# Nanobody recognition of a loop and helix surface on an ABM domain protein

A surface made of prolines, aliphatic side chains and scattered polar groups poses a problem of fit. Its nonpolar parts offer little directional bonding, while its amides and carboxylates are costly to strip of water unless they find new partners. Such a site, formed from loops, strands and helices, was presented to a nanobody by an ABM domain-containing protein from Actinomycetes.

Target sequence: MTYAFTYDVPINTEIYARIRAGIGPERPTGLIAHLAYGIENGLRYVEVWQSKDDWEAFEHDRLHPVVHPMLQEMLGFVPPEPPRATLDIIDAWTADHSLTP

Starting nanobody sequence: QVQLQESGGGLVQAGGSLRLSCAASGSPISGYIMGWYRQAPGKLRELVAAIDQFGITYYADSVKGRFTISRDNAKNTVYLQMNSLKAEDTAVYYCNAIRLGGSGVVHYWGQGTQVTVSS

The two are predicted to dock like this:
């Protein structure tokens, strides 16, 4: 089942670029779409994944190993995960493929 | 750049409550991660609580369930509600503002306010 959500992070585009560099260029298994755009005082991410398991594997194996040390260095602590707002994706069209729930 | 001034410290009996305020000037706090740190004599300064621009909070384990951080961006003020106070909470409490910018992180500090918890 498709897993989609949004969440906000209090970072700028330079910090975002450092995170992306740490994750590396390999496209994560199960990623359908990742959008990151500017909002007041931070960025909003939109995440669309083939499954919740695929997101969780990416989160644990690739995202957290980059962001947790960075947050510890910058803030002196690792904050709790940002709250997520679930999206009920009924259809998605991209340049590479279509998404069917 | 932001300037921070704490208030609300004092002497309180164990089990009591106290509310700290941190008034900010020079810049809106809406752009900062705000926090409270404390330092007891002979100890390192430690994080107590933090709240980000979106209202997401973090607490040190030693204060979870007893302390509450909040922000009022309209008043440019951050608060720390301290309940069920213990002798080990005795410290100077500092307000902190963090800006994530450019190539790094900038911390701004207040002067501190003394909290003394008597048994």
């Amino acid at each position: 089942m498709t897993y989609a959500f949004t969440y906000d992070v209090p970072i700028n585009t330079e910090i975002y670029a450092r995170i992306r560099a740490g994750i590396g260029p390999e496209r994560p298994t199960g990623l359908i779409a990742h959008l990151a755009y500017g909002i007041e005082n931070g960025l909003r991410y939109v995440e669309v994944w083939q499954s919740k398991d695929d997101w969780e594997a990416f989160e644990h194996d690739r995202l957290h190993p980059v962001v947790h040390p960075m947050l510890q260095e910058m803030l002196g602590f690792v904050p709790p995960e940002p709250p997520r707002a679930t999206l009920d994706i009924i259809d998605a069209w991209t340049a590479d493929h279509s998404l069917t729930p | 750049q932001v300037q921070l001034q704490e208030s609300g410290g004092g002497l309180v009996q164990a089990g009591g409550s106290l509310r700290l305020s941190c008034a900010a000037s020079g810049s809106p706090i809406s752009g900062y991660i705000m926090g409270w740190y404390r330092q007891a004599p002979g100890k390192l300064r430690e994080l107590v609580a933090a709240i980000d621009q979106f209202g997401i909070t973090y607490y040190a384990d030693s204060v979870k369930g007893r302390f509450t951080i909040s922000r009022d961006n309209a008043k440019n003020t951050v608060y720390l509600q301290m309940n069920s106070l213990k002798a080990e909470d005795t410290a100077v409490y500092y307000c902190n503002a963090i800006r994530l910018g450019g190539s790094g992180v900038v911390h701004y500090w207040g002067q501190g306010t003394q909290v003394t918890v008597s048994s």

All structures and all changes in binding came from computation, not from experiment. Residues are numbered sequentially along each chain, without an antibody numbering scheme. In each round, a script made one or more substitutions in the incumbent, the best binder up to that point.

## CDR2 and the neighboring loops

Round 1 combined Gly31→Ala + Gln53→Asn + Ser103→Asn. Binder Gln53 had rested against target Asn41, which Gly31 only grazed, and Ser103 had brushed target Glu14 and Arg18. The variant scored far below the starting design and was dropped. No reliable bound structure emerged, so the loss could not be traced to a particular contact or substitution.

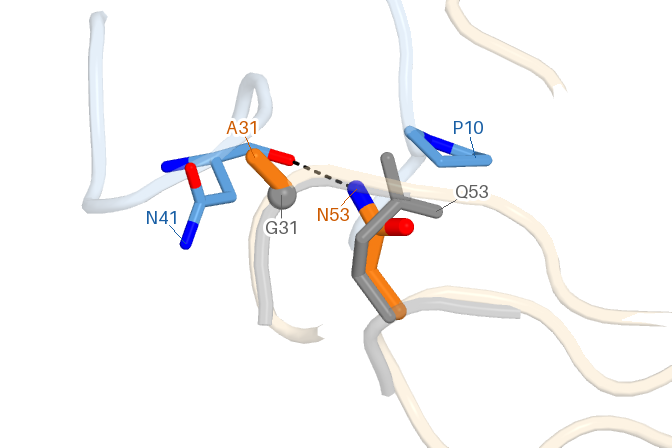
Gln53→Asn and Gly31→Ala beside target Pro10 and Asn41, with old side chains in gray, new ones in orange and target residues in blue. In every panel, a dashed line is a polar contact in that particular model; the text counts only contacts that most of the models share.

In round 2, Gln53→Pro alone replaced the CDR2 glutamine that lay against target Asn41. Computed binding went up, and the variant became the incumbent. The proline kept that contact and added target Pro10. Its compact ring probably suited this nonpolar neighbor, and it may also have restrained the loop in a useful shape.

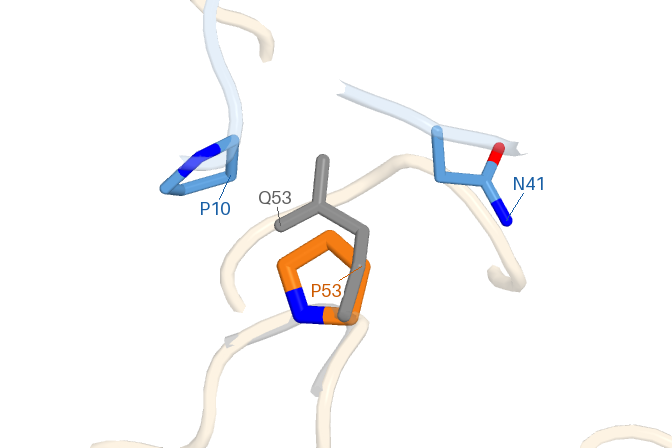
Gln53→Pro with target Pro10 and Asn41.

Round 3 introduced Ser30→Ala + Ala50→Val + Asp52→Glu. The backbone of binder Ser30 had hydrogen-bonded to target Asn41, Ala50 had met target Phe77, and Asp52 had skimmed target Pro10. The combination was inferior by the score and was not kept. Val50 still met target Phe77 and Glu52 reached target Pro79, but the hydrogen bond disappeared, as did one from binder His107 to the backbone of target Met74. Binder Ile33 and Pro53 also lost contacts while Phe54 and Ile56 gained some, suggesting that added bulk had shifted the interface.

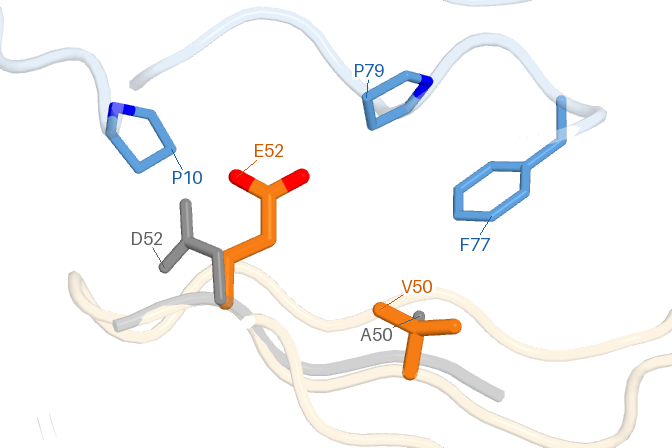
Ala50→Val and Asp52→Glu near target Pro10, Phe77 and Pro79.

Round 4 tested Phe54→Trp + Thr57→Tyr + Gly102→Gln. Binder Phe54 had nestled among target Asp8, Val9, Pro10, Ile39 and Asn41. Thr57 had only glanced against target Pro80, and Gly102 against target Asn12 and Glu14. Computed binding fell sharply, and the incumbent stayed. The variant could not be placed on the target with confidence. Tryptophan may have been too large for the site, although either accompanying substitution could have been responsible.

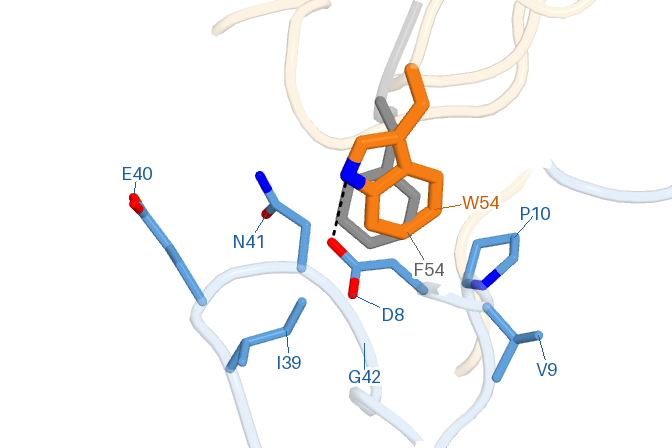
Phe54→Trp among target residues Asp8 to Pro10 and Ile39 to Gly42.

## The target's helices and strand ends

Round 5 made Val105→Gln in CDR3, where the valine had leaned on Met74 in a target helix. The variant scored above the incumbent and replaced it. Glutamine touched the same methionine, so the contacts did not explain the gain. Possibly its methylene groups preserved the packing while its amide was better suited to nearby water.

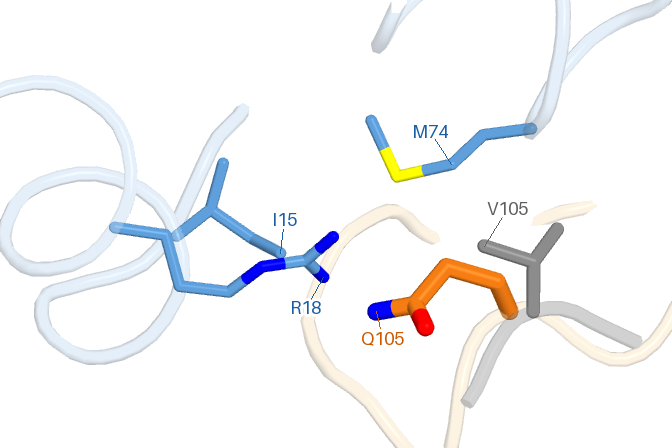
Val105→Gln alongside target Ile15, Arg18 and Met74.

Phe54→Leu, in round 6, exchanged the ring that spanned target Asp8, Val9, Pro10 and Ile39 for a branched side chain. It was predicted to impair binding severely and was discarded. Leucine retained only target Asp8 and Val9, and new contacts by binder Asp52 and Ile56 did not compensate. Hydrophobicity alone seemed insufficient without a broad, flat ring to bridge the two target segments.

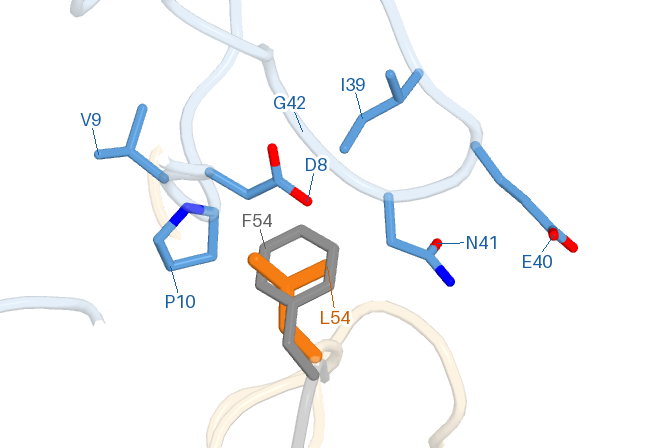
Phe54→Leu against target Asp8, Val9, Pro10 and Ile39.

## CDR1 and CDR3 around the target's asparagines

Round 7 brought Gly31→Tyr to a CDR1 position in marginal contact with target Asn41. Computed binding went down, so glycine remained. Despite its size, tyrosine made the same faint contact, leaving no evident cause for the loss. The loop may have depended on the backbone freedom of glycine.

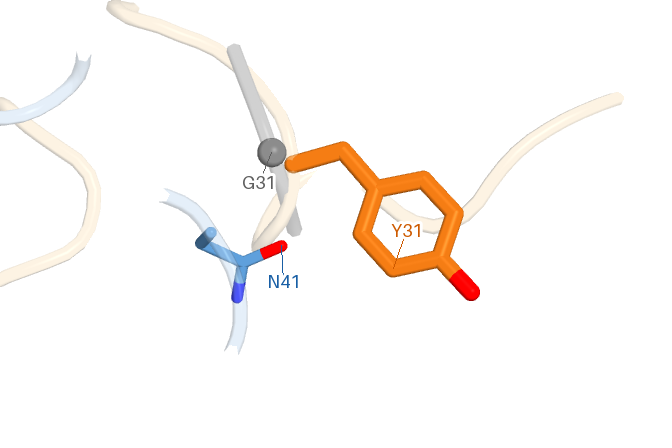
Gly31→Tyr near target Asn41.

In round 8, Gly101→Met added a side chain to a CDR3 residue whose backbone hydrogen-bonded to target Asn12. The variant scored about level with the incumbent and was not adopted. Methionine preserved the bond and lay against target Ile11, Asn12 and Asn41. The cost of ordering a flexible side chain may have offset the extra packing.

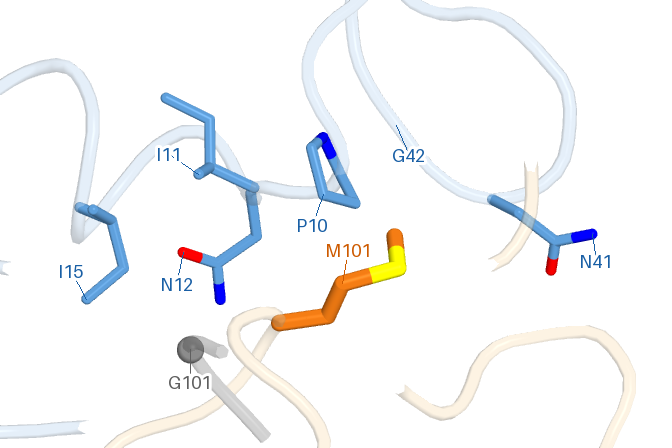
Gly101→Met with target Ile11, Asn12, Asn41 and their neighbors.

Round 9 shortened a CDR3 side chain that touched target Leu75, through Ile98→Val. Predicted binding was essentially unchanged, and isoleucine was retained. Valine still reached the same leucine, which suggested that the extra carbon of isoleucine contributed little.

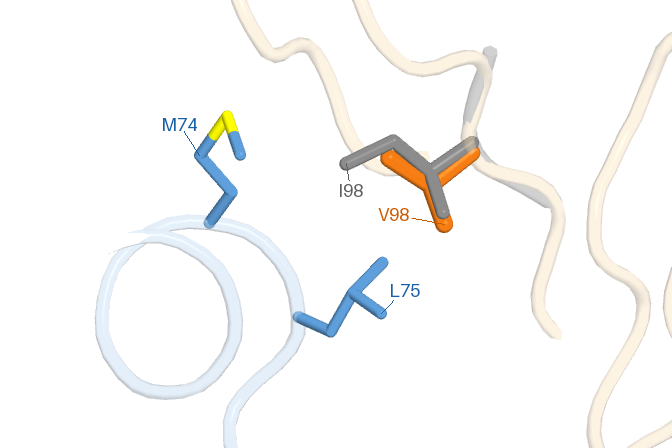
Ile98→Val beside target Met74 and Leu75.

Round 10 applied Ser30→Ala alone, at the residue whose backbone bonded to target Asn41. The result was neither superior nor inferior by the score, and serine stayed. Alanine lost the hydrogen bond and scarcely reached the asparagine. That bond was apparently worth little, as is common where water can take a partner's place, and its loss alone was unlikely to explain round 3.

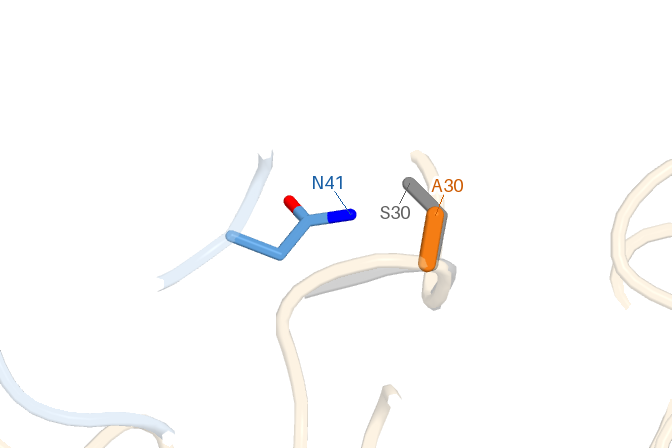
Ser30→Ala next to target Asn41.

Round 11 joined Phe54→Leu + Gly101→Leu + Gln105→Val. In the incumbent, Phe54 covered target Asp8, Val9, Pro10 and Ile39, Gly101 bonded to target Asn12, and Gln105 touched target Met74. The variant was far inferior by the score and was set aside. Leu54 held only target Asp8, and the backbone bonds from binder positions 30 and 101 were lost, though Val105 still met the methionine. Leu54 and Val105 had each scored below their alternatives in single comparisons, so both plausibly contributed; the share due to Leu101 was unknown.

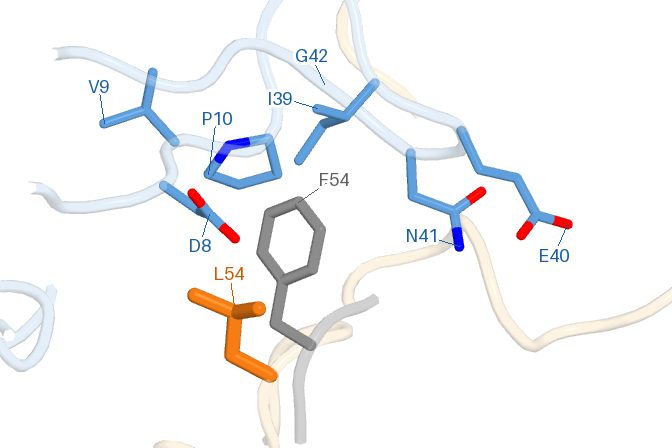
Phe54→Leu with target Asp8 to Pro10 and Ile39 to Gly42.

Round 12 placed a β-branched residue at the backbone link to target Asn12, with Gly101→Val. Computed binding hardly moved, and the incumbent stood. Valine gave up the bond, but the backbones of binder Gly102 and Ser103 bonded to target Asn12 and Arg18, respectively. Binder Leu100 meanwhile left target Met74 and Leu75 for Ile15. CDR3 appeared to have traded one set of interactions for another of similar value.

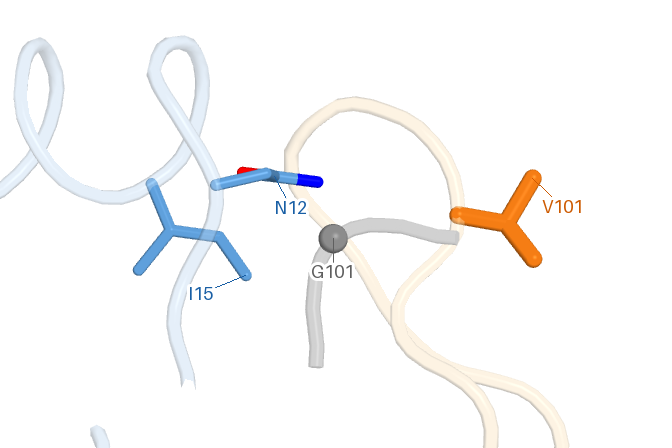
Gly101→Val near target Asn12 and Ile15.

Gly101→Ala, in round 13, added just a methyl group to the same partner of target Asn12. It scored on a par with the incumbent and was not carried forward. Alanine rested on the asparagine, whose backbone now hydrogen-bonded to that of binder Leu100. The loop seemed able to engage this target residue in several nearly equivalent ways.

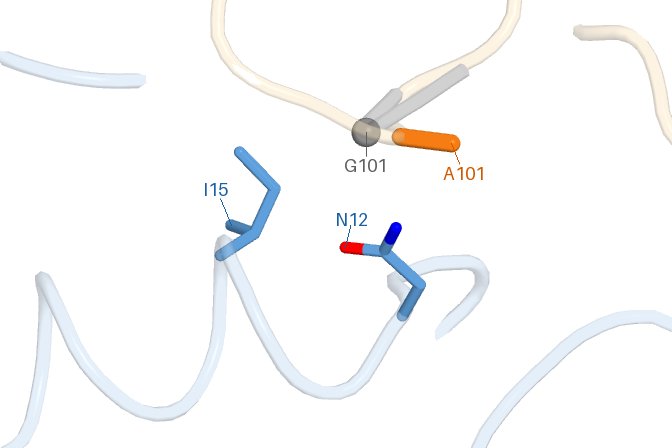
Gly101→Ala near target Asn12 and Ile15.

## The target's prolines and adjoining nonpolar surface

Round 14 combined Ile56→Val + Tyr58→Met + Gly101→Met. Binder Ile56 had touched target Pro83, Tyr58 had lain across target Phe77 and Pro80, and Gly101 had bonded to target Asn12. Together the substitutions were predicted to improve binding, and all three entered the incumbent.

Val56 kept its proline contact, while Met58 added target Val78 to the partners of the old tyrosine. Met101 spread over target Pro10, Ile11, Asn41 and Gly42, and both its backbone and that of Gly102 bonded to target Asn12. Flexible methionines may have followed the uneven surface more closely. Since Gly101→Met alone had been neutral, the gain seemed to need at least one CDR2 substitution, perhaps acting together with it.

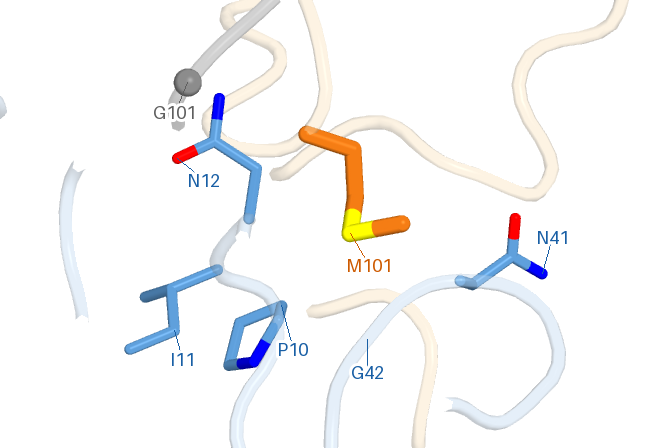
Gly101→Met with target Pro10, Ile11, Asn12, Asn41 and Gly42, the old binder superimposed on the new pose.

Round 15 restored a starting residue through Pro53→Gln, removing the ring that sat against target Pro10. The variant scored far below the incumbent, which kept its proline. Glutamine turned to target Asn41, binder Met101 lost target Pro10 and Ile11, and binder Leu100 lost target Leu75. New contacts from binder Asp52 and Ser103 did not make up the difference. The result agreed with round 2 and suggested that the proline also supported the seating of CDR3.

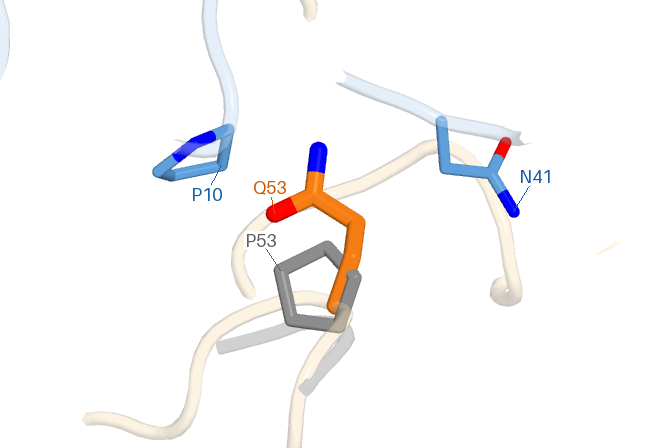
Pro53→Gln with target Pro10 and Asn41.

In round 16, Leu100→Gly removed a CDR3 side chain that contacted target Ile11, Met74 and Leu75, at a residue whose backbone bonded to target Asn12. Computed binding dropped steeply, and the variant was rejected. Glycine made no lasting contact, and neighboring Met101 lost its hold on target Asn12, Asn41 and Gly42, although binder Gln105 gained a bond to the backbone of target Met74. Leucine had probably served as a hydrophobic anchor for the loop.

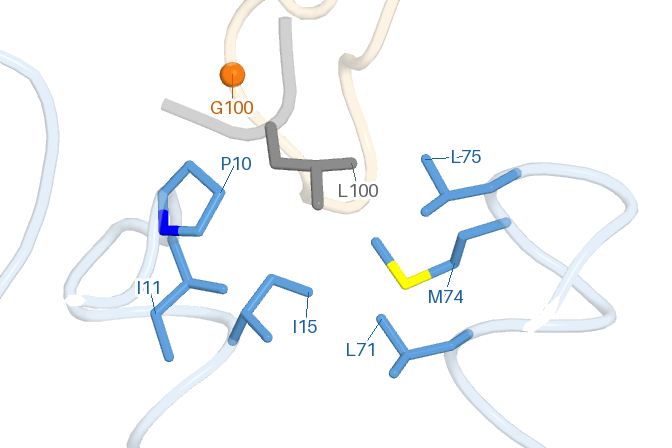
Leu100→Gly among target Ile11, Ile15, Leu71, Met74 and Leu75.

## Either side of target Pro10

Round 17 tried Phe54→Ile, where the ring now met target Asp8, Val9, Pro10, Ile39 and Asn41. The substitution was predicted to impair binding greatly and was not kept. Like leucine in round 6, isoleucine reached only target Asp8 and Val9. Different branching apparently could not replace the reach of the aromatic ring.

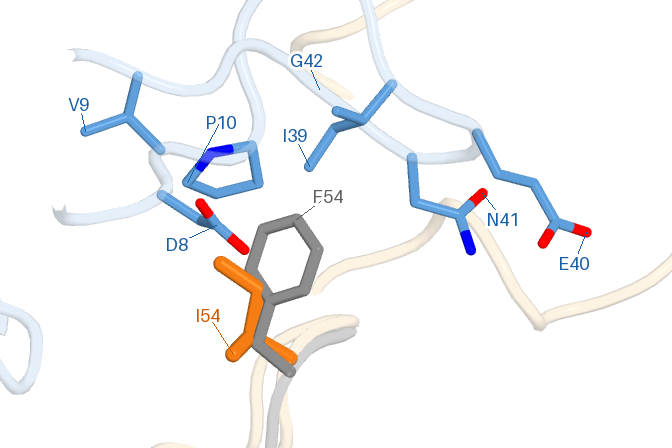
Phe54→Ile against target Asp8, Val9, Pro10, Ile39 and Asn41.

Ile33→Tyr, in round 18, enlarged a CDR1 residue that rested on target Leu75. The score was about the same, and isoleucine remained. Tyrosine maintained that contact and extended to target Pro10 and Pro79. There was evidently room for a ring, but the contacts did not reveal why wider coverage brought no benefit.

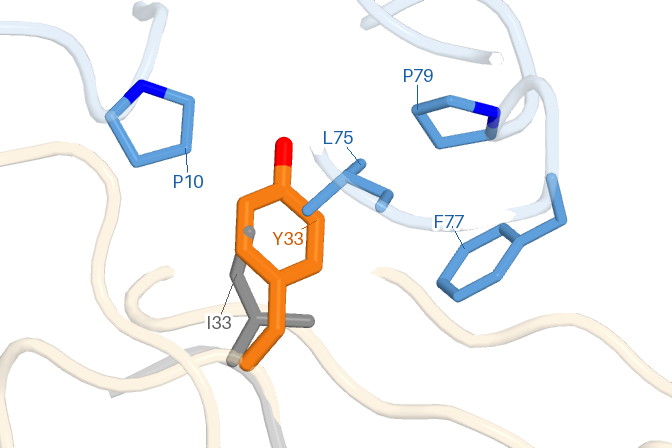
Ile33→Tyr with target Pro10, Leu75, Phe77 and Pro79.

Round 19 repeated Phe54→Leu in the current incumbent, whose phenylalanine touched target Asp8, Val9, Pro10, Ile39 and Asn41. Computed binding again went far down, and phenylalanine was retained. Leucine held only target Asp8 and Val9, while binder Asp52 picked up target Pro10. The substitutions adopted since round 6 had seemingly not relieved the dependence on the ring.

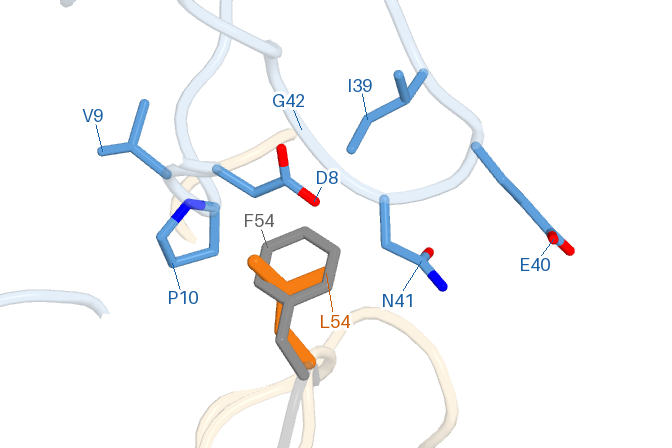
Phe54→Leu beside target Asp8, Val9, Pro10, Ile39 and Asn41.

## The interface as a whole

The best design was the incumbent from round 14, which scored far above the starting nanobody. It carried Gln53→Pro + Ile56→Val + Tyr58→Met + Gly101→Met + Val105→Gln.

Final nanobody sequence: QVQLQESGGGLVQAGGSLRLSCAASGSPISGYIMGWYRQAPGKLRELVAAIDPFGVTMYADSVKGRFTISRDNAKNTVYLQMNSLKAEDTAVYYCNAIRLMGSGQVHYWGQGTQVTVSS

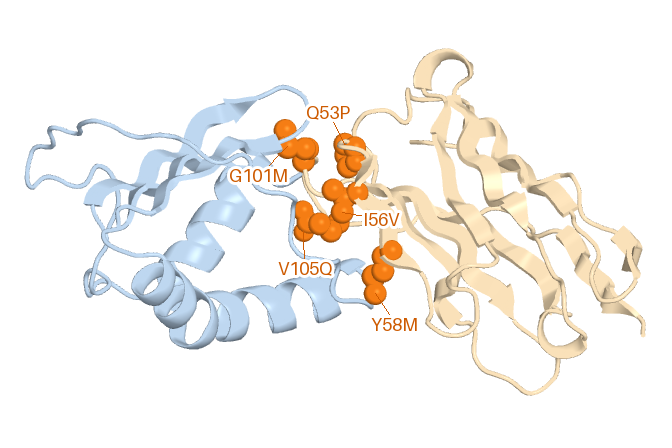
The whole final complex, with the target in pale blue, the binder in pale orange and side chains that differ from the start as orange spheres.

The predictions favored closely fitted nonpolar side chains at three binder positions above all. Position 54 called for phenylalanine, bridging the target segments around Val9 and Ile39. Position 53 did best with proline against target Pro10. Position 100 needed a side chain, here leucine, across target Ile11, Met74 and Leu75.

Around this core, the predictions preferred glutamine to valine at binder position 105 and favored Val56, Met58 and Met101 as a set. Binder Ile33 and Ile98 covered target Leu75 and tolerated tyrosine and valine, respectively, while Leu47 and Ala50 covered target Phe77. The modelled hydrogen bonds ran from the CDR3 backbone to target Asn12, and from binder His107 to the backbone of target Met74.

The substitutions to avoid, by the score, were leucine or isoleucine at binder position 54, glutamine at 53, glycine at 100 and tyrosine at 31. Trp54, Asn53 and the larger residues at 50 and 52 were suspect, but had been tried only in combinations. Extra contacts at 33 or 101 did not by themselves raise computed binding, which depended more on keeping the phenylalanine, proline and leucine in place.